Changing the interface of a minibinder against a DUF4326 protein

The target is a bacterial protein containing a DUF4326 domain. The site is built mostly from loops, with basic side chains set around an exposed tryptophan and several other nonpolar residues.

Target sequence: MCKVLNARQVGKHASATRVYIGRPSKWGNPFVIGRDGSRAEVVAKYRAWIVTQPALMNALEELRGRDLVCWCAPLACHGDVLIDLANRR

Starting binder, a helical design of 75 residues: SMSVSEYVSEQLGALERVARKNPKARRAYRRARRRTERIRRAASKTSSAEKKDEYMGRSDTIGERFYDKYGDLDS

All structures and binding effects described here are computed predictions, and none has been measured.

At the start, the binder's first helix puts Tyr7 by target Trp71 and Leu75, and Glu10 and Ala14 by target Arg8. Its third helix supplies Asp60, Glu64 and Tyr67 to the surface of that tryptophan, while binder Asp53 and Glu64 form salt bridges with target Arg39 and Arg23, respectively. Each variant is made from, and compared with, the best binder so far, which we call the baseline.

We begin with glutamate 10 to isoleucine, replacing the binder's salt-bridge partner for target Arg8. The model says this weakens the interface, so the baseline stands. The variant has no reliable placement on the target, suggesting that the charge pair helps position the starting design.

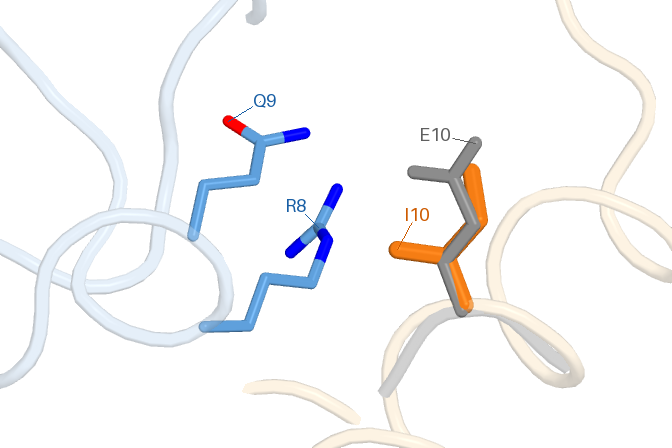
Glutamate 10 to isoleucine, overlaid on the earlier pose, with the old side chain gray, the new one orange, and target Arg8 and Gln9 blue. Only one of the repeated predictions is pictured each time, with dashes for its possible hydrogen bonds; a bond that most other predictions lack is treated as absent in the text.

Next come glutamine 11 to methionine and glycine 57 to glutamate. The glutamine only grazes target Arg8, and the glycine target Ile33 and Arg39. Predicted binding rises, and both replacements enter the baseline. Met11 rests on target Trp71, while Glu57 pairs with target Arg23, lies against Val32 and Ile33, and hydrogen-bonds to the Ile33 backbone. Binder Leu73 also meets target Lys12, though binder Asp53 and Glu64 each lose a hydrogen bond. Both new side chains plausibly fill unused space, but their contributions cannot be separated.

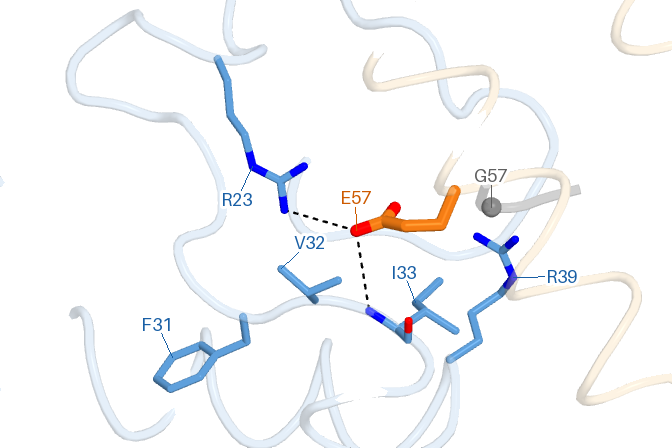
Glycine 57 to glutamate, with target Arg23, Phe31, Val32, Ile33 and Arg39.

Tyrosine 7 to lysine is now paired with glutamate 10 to isoleucine. Both old residues lean on target Arg8, and the tyrosine also touches target Leu75 and hydrogen-bonds to the Trp71 backbone. The computed result is parity with the baseline, so the pair is not adopted. Lys7 keeps the hydrogen bond but brings positive charge near target Arg8, which binder Ile10 and Met11 both contact. Glu10 has no salt bridge in this baseline, perhaps making it easier to replace.

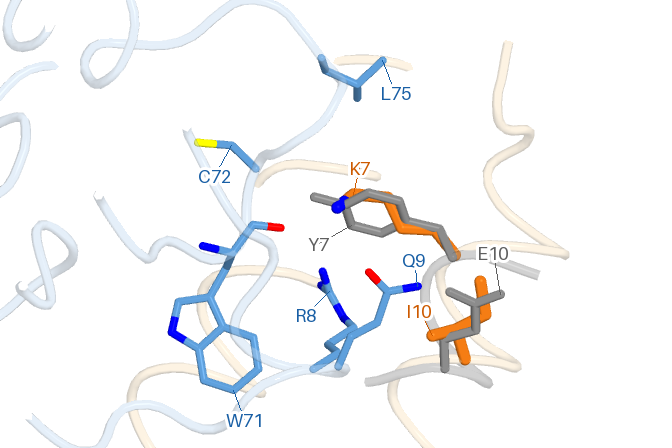
Tyrosine 7 to lysine and glutamate 10 to isoleucine, with target Arg8, Trp71 and Leu75.

Glutamate 54 to arginine and leucine 73 to glycine alter residues that touch target Ile33 and Gly34, and target Lys12, respectively. The modelled interface weakens, and neither is kept. There is no dependable pose to inspect, but the arginine adds positive charge facing a basic site, and glycine could loosen the helix end.

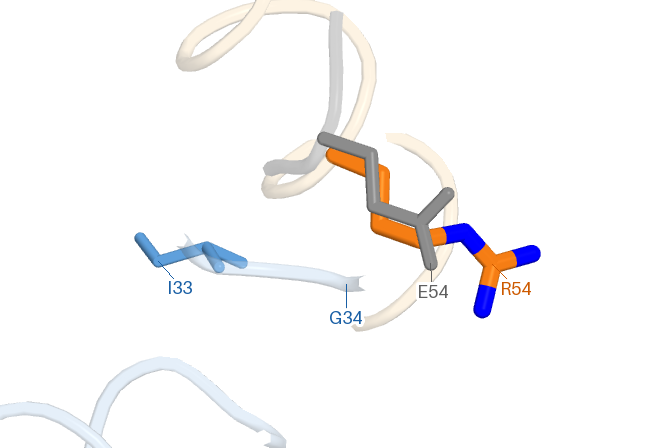
Glutamate 54 to arginine, with target Ile33 and Gly34.

Another variant combines alanine 14 to glutamate, glycine 63 to phenylalanine and aspartate 72 to tryptophan. The alanine sits against target Arg8, while the other two skim target Trp71 and the Gly11 to His13 loop, respectively. Predicted binding drops and the baseline stays. The binder's position becomes uncertain; since all three replacements add bulk, crowding is one possibility.

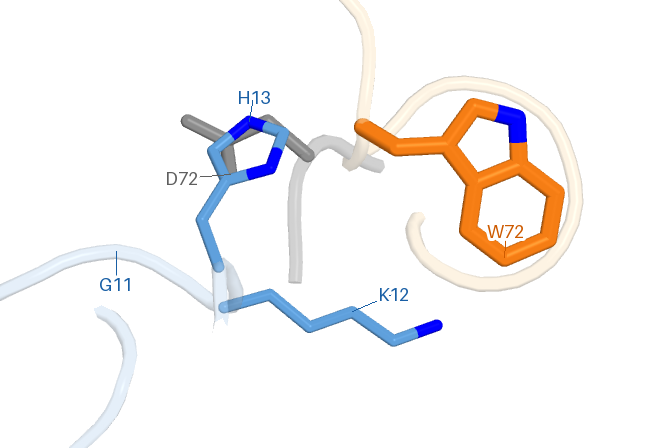
Aspartate 72 to tryptophan, with target Gly11, Lys12 and His13.

Tyrosine 7 to lysine and glutamate 10 to isoleucine return, joined by threonine 36 to serine. The first two positions touch target Arg8, the tyrosine also Trp71 and Leu75, while the threonine, in the second helix, has no stable target contact. The prediction is a large gain over the baseline, and all three are carried forward.

Lys7 retains the bond to the target Trp71 backbone, and neither Ile10 nor Ser36 holds a steady contact. Binder Ala14 and Leu15 now reach that tryptophan and Met2 reaches target Pro74, while binder Leu73 leaves target Lys12. Because the pair alone is neutral, the serine makes the difference in this setting, perhaps by changing how the helices settle together.

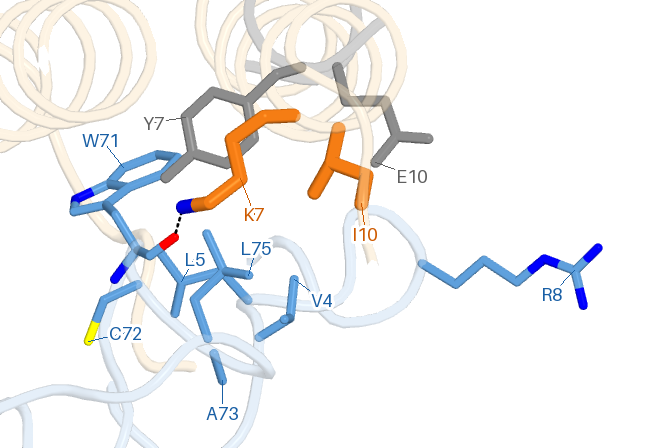
Tyrosine 7 to lysine and glutamate 10 to isoleucine, with target Arg8, Trp71, Cys72 and Leu75.

Glutamate 16 to arginine reverses a charge on the first helix, at a position with no lasting target contact. The model leaves the interface about as strong as before, and the baseline is retained. The arginine finds no partner either, which probably explains the indifference.

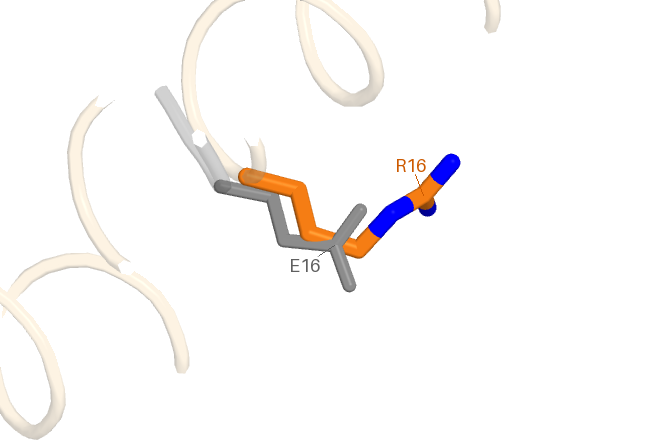
Glutamate 16 to arginine, with no target residue near enough to draw.

Methionine 11 to glutamine comes with glycine 13 to alanine. The methionine lies on target Trp71, whereas the glycine has no regular partner. Predicted binding drops sharply, and the variant is discarded. Gln11 hardly reaches the tryptophan, binder Leu15 loses it, and binder Glu64 loses a hydrogen bond to the target Arg23 backbone that this baseline has regained. Ala13 stays out of contact. Poorer nonpolar cover for the tryptophan seems the likelier cause, although the alanine could contribute.

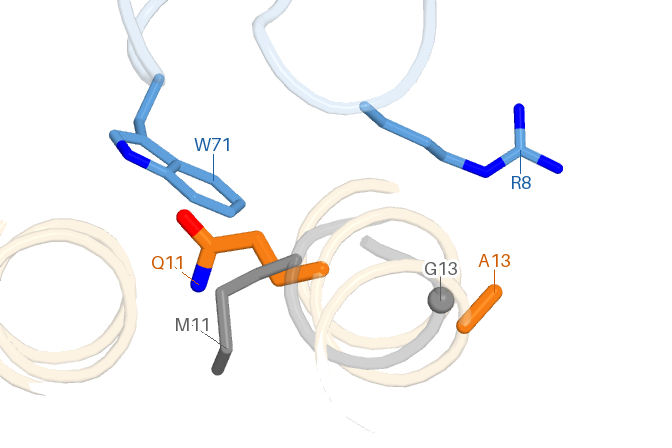
Methionine 11 to glutamine and glycine 13 to alanine, with target Arg8 and Trp71.

On the third helix we have aspartate 60 to glutamate, aspartate 68 to glycine and leucine 73 to phenylalanine. The aspartates touch target Trp71 and Pro24, respectively, and the leucine now has no steady partner. The computed result is a large loss, so the baseline holds. Without a trustworthy pose, crowding at the tryptophan and a more flexible helix remain guesses.

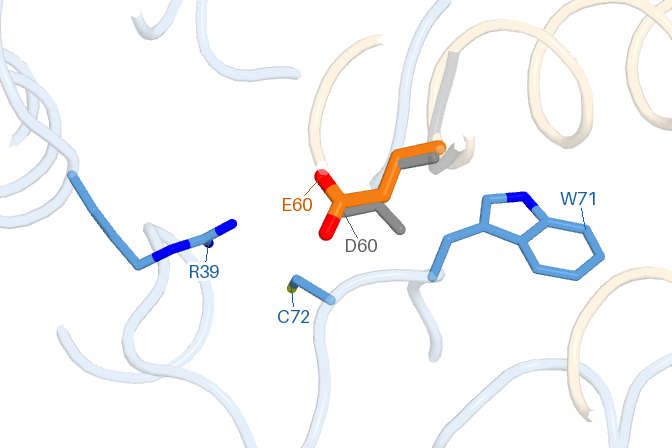
Aspartate 60 to glutamate, with target Arg39, Trp71 and Cys72.

Valine 18 to leucine is tried with aspartate 53 to lysine. The valine makes no consistent contact, while the aspartate forms a salt bridge with target Arg39. The model says the interface is much weaker, and both are dropped. No convincing pose emerges. Repulsion between lysine and arginine is a natural suspect, though the leucine is not tested separately.

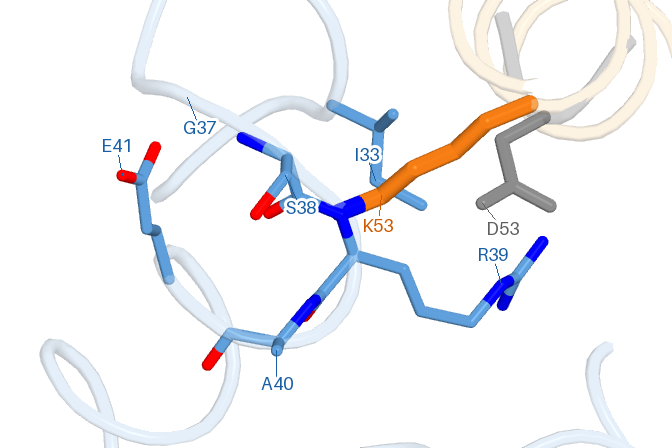
Aspartate 53 to lysine, overlaid on the earlier pose, with target Ile33, Arg39 and Glu41.

Leucine 15 to phenylalanine and glutamate 57 to aspartate change one contact with target Trp71 and another spanning target Arg23, Val32 and Ile33. Expected binding falls steeply, leaving the baseline in place. The binder cannot be placed with confidence. Aspartate keeps the charge but may be too short to reach the loop, and the phenyl ring may fit poorly beside the tryptophan.

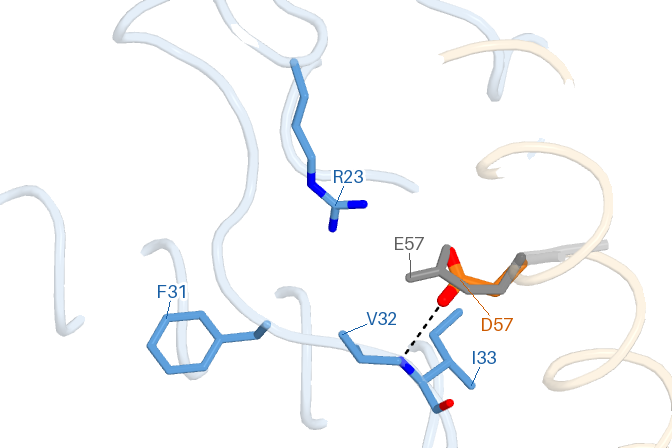
Glutamate 57 to aspartate, with target Arg23, Val32 and Ile33.

Glutamate 54 to leucine changes a side chain lying along target Ile33 and Gly34. The prediction is a loss relative to the baseline, so glutamate stays. Leu54 touches only target Ile33, and binder Glu57 loses its hydrogen bond to that residue's backbone. Leucine might seem a good neighbour for isoleucine, but it apparently seats this loop less well.

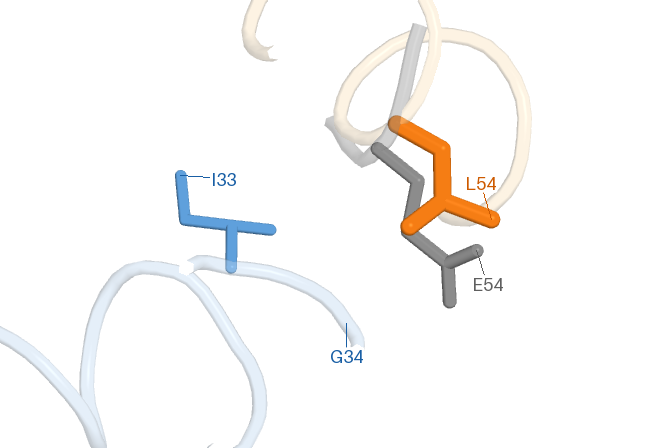
Glutamate 54 to leucine, with target Ile33 and Gly34.

Glutamate 57 to glutamine is combined with aspartate 74 to glutamate. The former engages target Arg23, Val32 and Ile33, and the latter brushes target His13 and Ala14. The modelled interface holds about level, and the baseline is unchanged. Gln57 gives up the salt bridge but preserves the packing and backbone hydrogen bond, while Glu74 has no stable contact. This suggests that reach and hydrogen bonding matter more than charge at position 57.

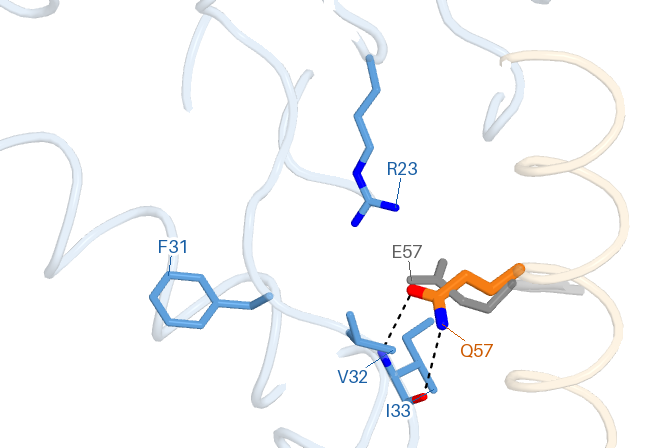
Glutamate 57 to glutamine, with target Arg23, Val32 and Ile33.

Methionine 11 to glutamine, glutamate 57 to glycine and aspartate 72 to glutamate follow. The methionine covers target Trp71, the glutamate spans target Arg23, Val32 and Ile33, and the aspartate just reaches target His13. Predicted binding drops heavily, and none is kept. No reliable pose remains, probably because two interface positions revert to their starting residues, although the third replacement may share the blame.

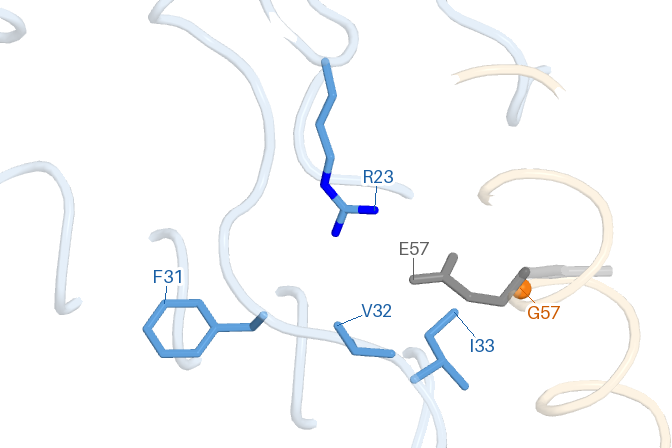
Glutamate 57 to glycine, with target Arg23, Val32 and Ile33.

Asparagine 22 to serine changes a binder loop residue with no persistent target contact. The computed result is a gain, and this variant becomes the baseline. The serine has no steady partner either, so its contacts do not explain the improvement.

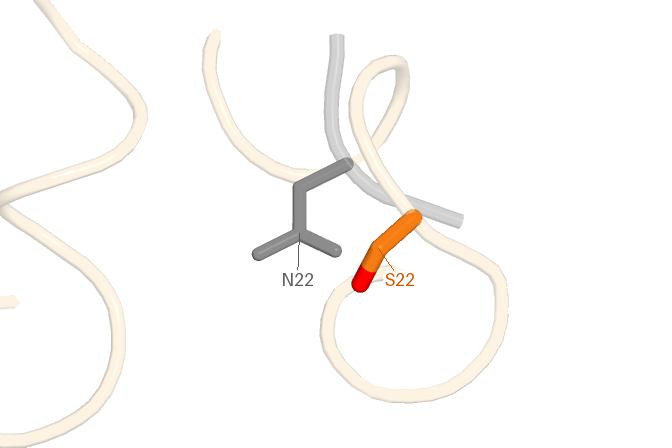
Asparagine 22 to serine, with no target residue near enough to draw.

Tyrosine 67 to aspartate replaces a residue that lies against target Gly11, Lys12 and Trp71 and makes a backbone hydrogen bond to Lys12. The model says the interface weakens, so tyrosine remains. Asp67 still touches target Lys12 and Trp71 and gains a salt bridge to the lysine, but loses Gly11 and the hydrogen bond. Two other baseline contacts also go: binder Arg17 with the target Arg8 backbone, and binder Asp72 with target His13. A charge pair apparently cannot replace the ring's broad surface.

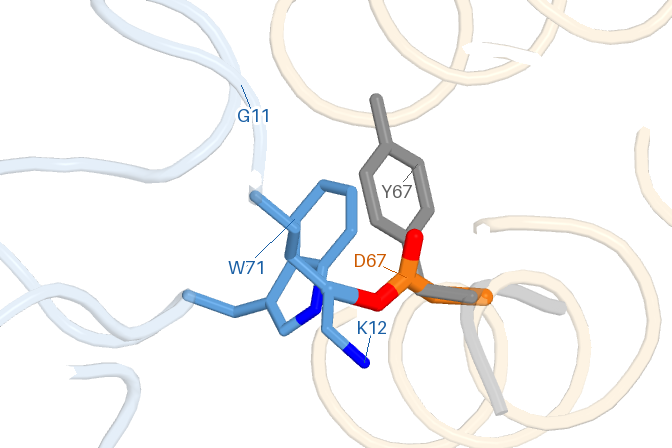
Tyrosine 67 to aspartate, with target Gly11, Lys12 and Trp71.

Isoleucine 10 to phenylalanine, glutamate 54 to glutamine and glutamate 64 to lysine come together. In this baseline the first touches target Arg8, the second target Ile33 and Gly34, and the third meets target Trp71 and pairs with Arg23. Predicted binding falls greatly, and the baseline stands. The pose is unresolved. Lysine facing the target arginine is a plausible cause, though it is not isolated.

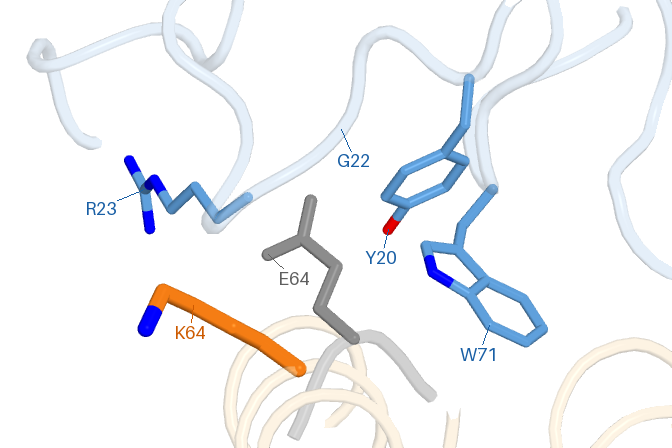
Glutamate 64 to lysine, with target Tyr20, Gly22, Arg23 and Trp71.

Alanine 14 to aspartate and leucine 15 to methionine alter neighbours that both contact target Trp71, with the alanine also against Arg8. The prediction is a large loss, and neither is adopted. The binder has no settled placement. Burying a carboxylate beside the tryptophan could be costly, but the methionine may also matter.

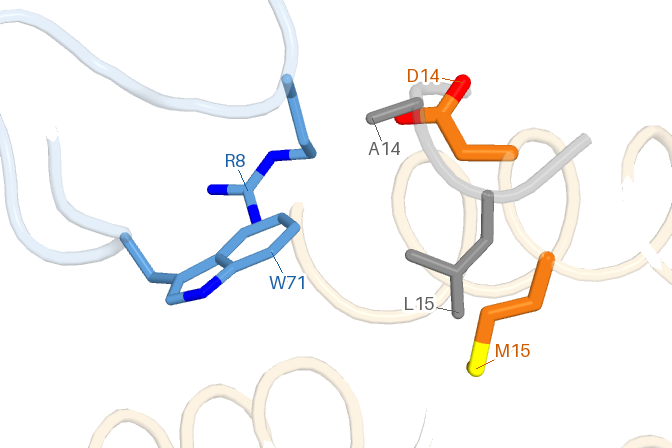
Alanine 14 to aspartate and leucine 15 to methionine, with target Arg8 and Trp71.

The best design overall is the baseline reached with asparagine 22 to serine, which also carries Lys7, Ile10, Met11, Ser36 and Glu57. It is predicted to bind far better than the start, with a confidently modelled interface.

Final sequence: SMSVSEKVSIMLGALERVARKSPKARRAYRRARRRSERIRRAASKTSSAEKKDEYMERSDTIGERFYDKYGDLDS

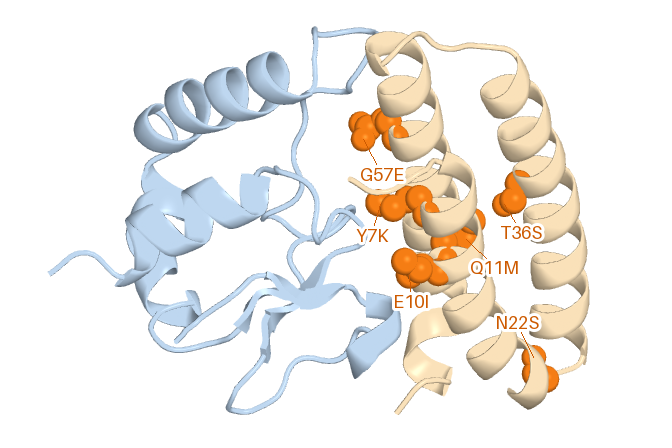
The final complex, with the target pale blue, the binder pale orange, and side chains that differ from the start as orange spheres.

The predictions favor a binder that surrounds target Trp71, using nonpolar Met11, small Ala14 and Leu15 from the first helix, and Asp60, Glu64 and aromatic Tyr67 from the third. Either lysine or tyrosine at binder position 7 can bond to the tryptophan's backbone. They also favor acids at binder positions 53 and 64, opposite target Arg39 and Arg23. For the target loop around Ile33, they prefer glutamate at binder position 54 and a side chain at 57 that reaches the backbone, as glutamate and glutamine do. Serines at binder positions 22 and 36 help in this setting without steady target contacts.

The replacements to avoid, by these predictions, are leucine at 54 and aspartate at 67, each tested alone. Less certainly, because they come with other changes, the same goes for positive charge at 53, 54 or 64, acids at 14, glutamine at 11 and short residues at 57.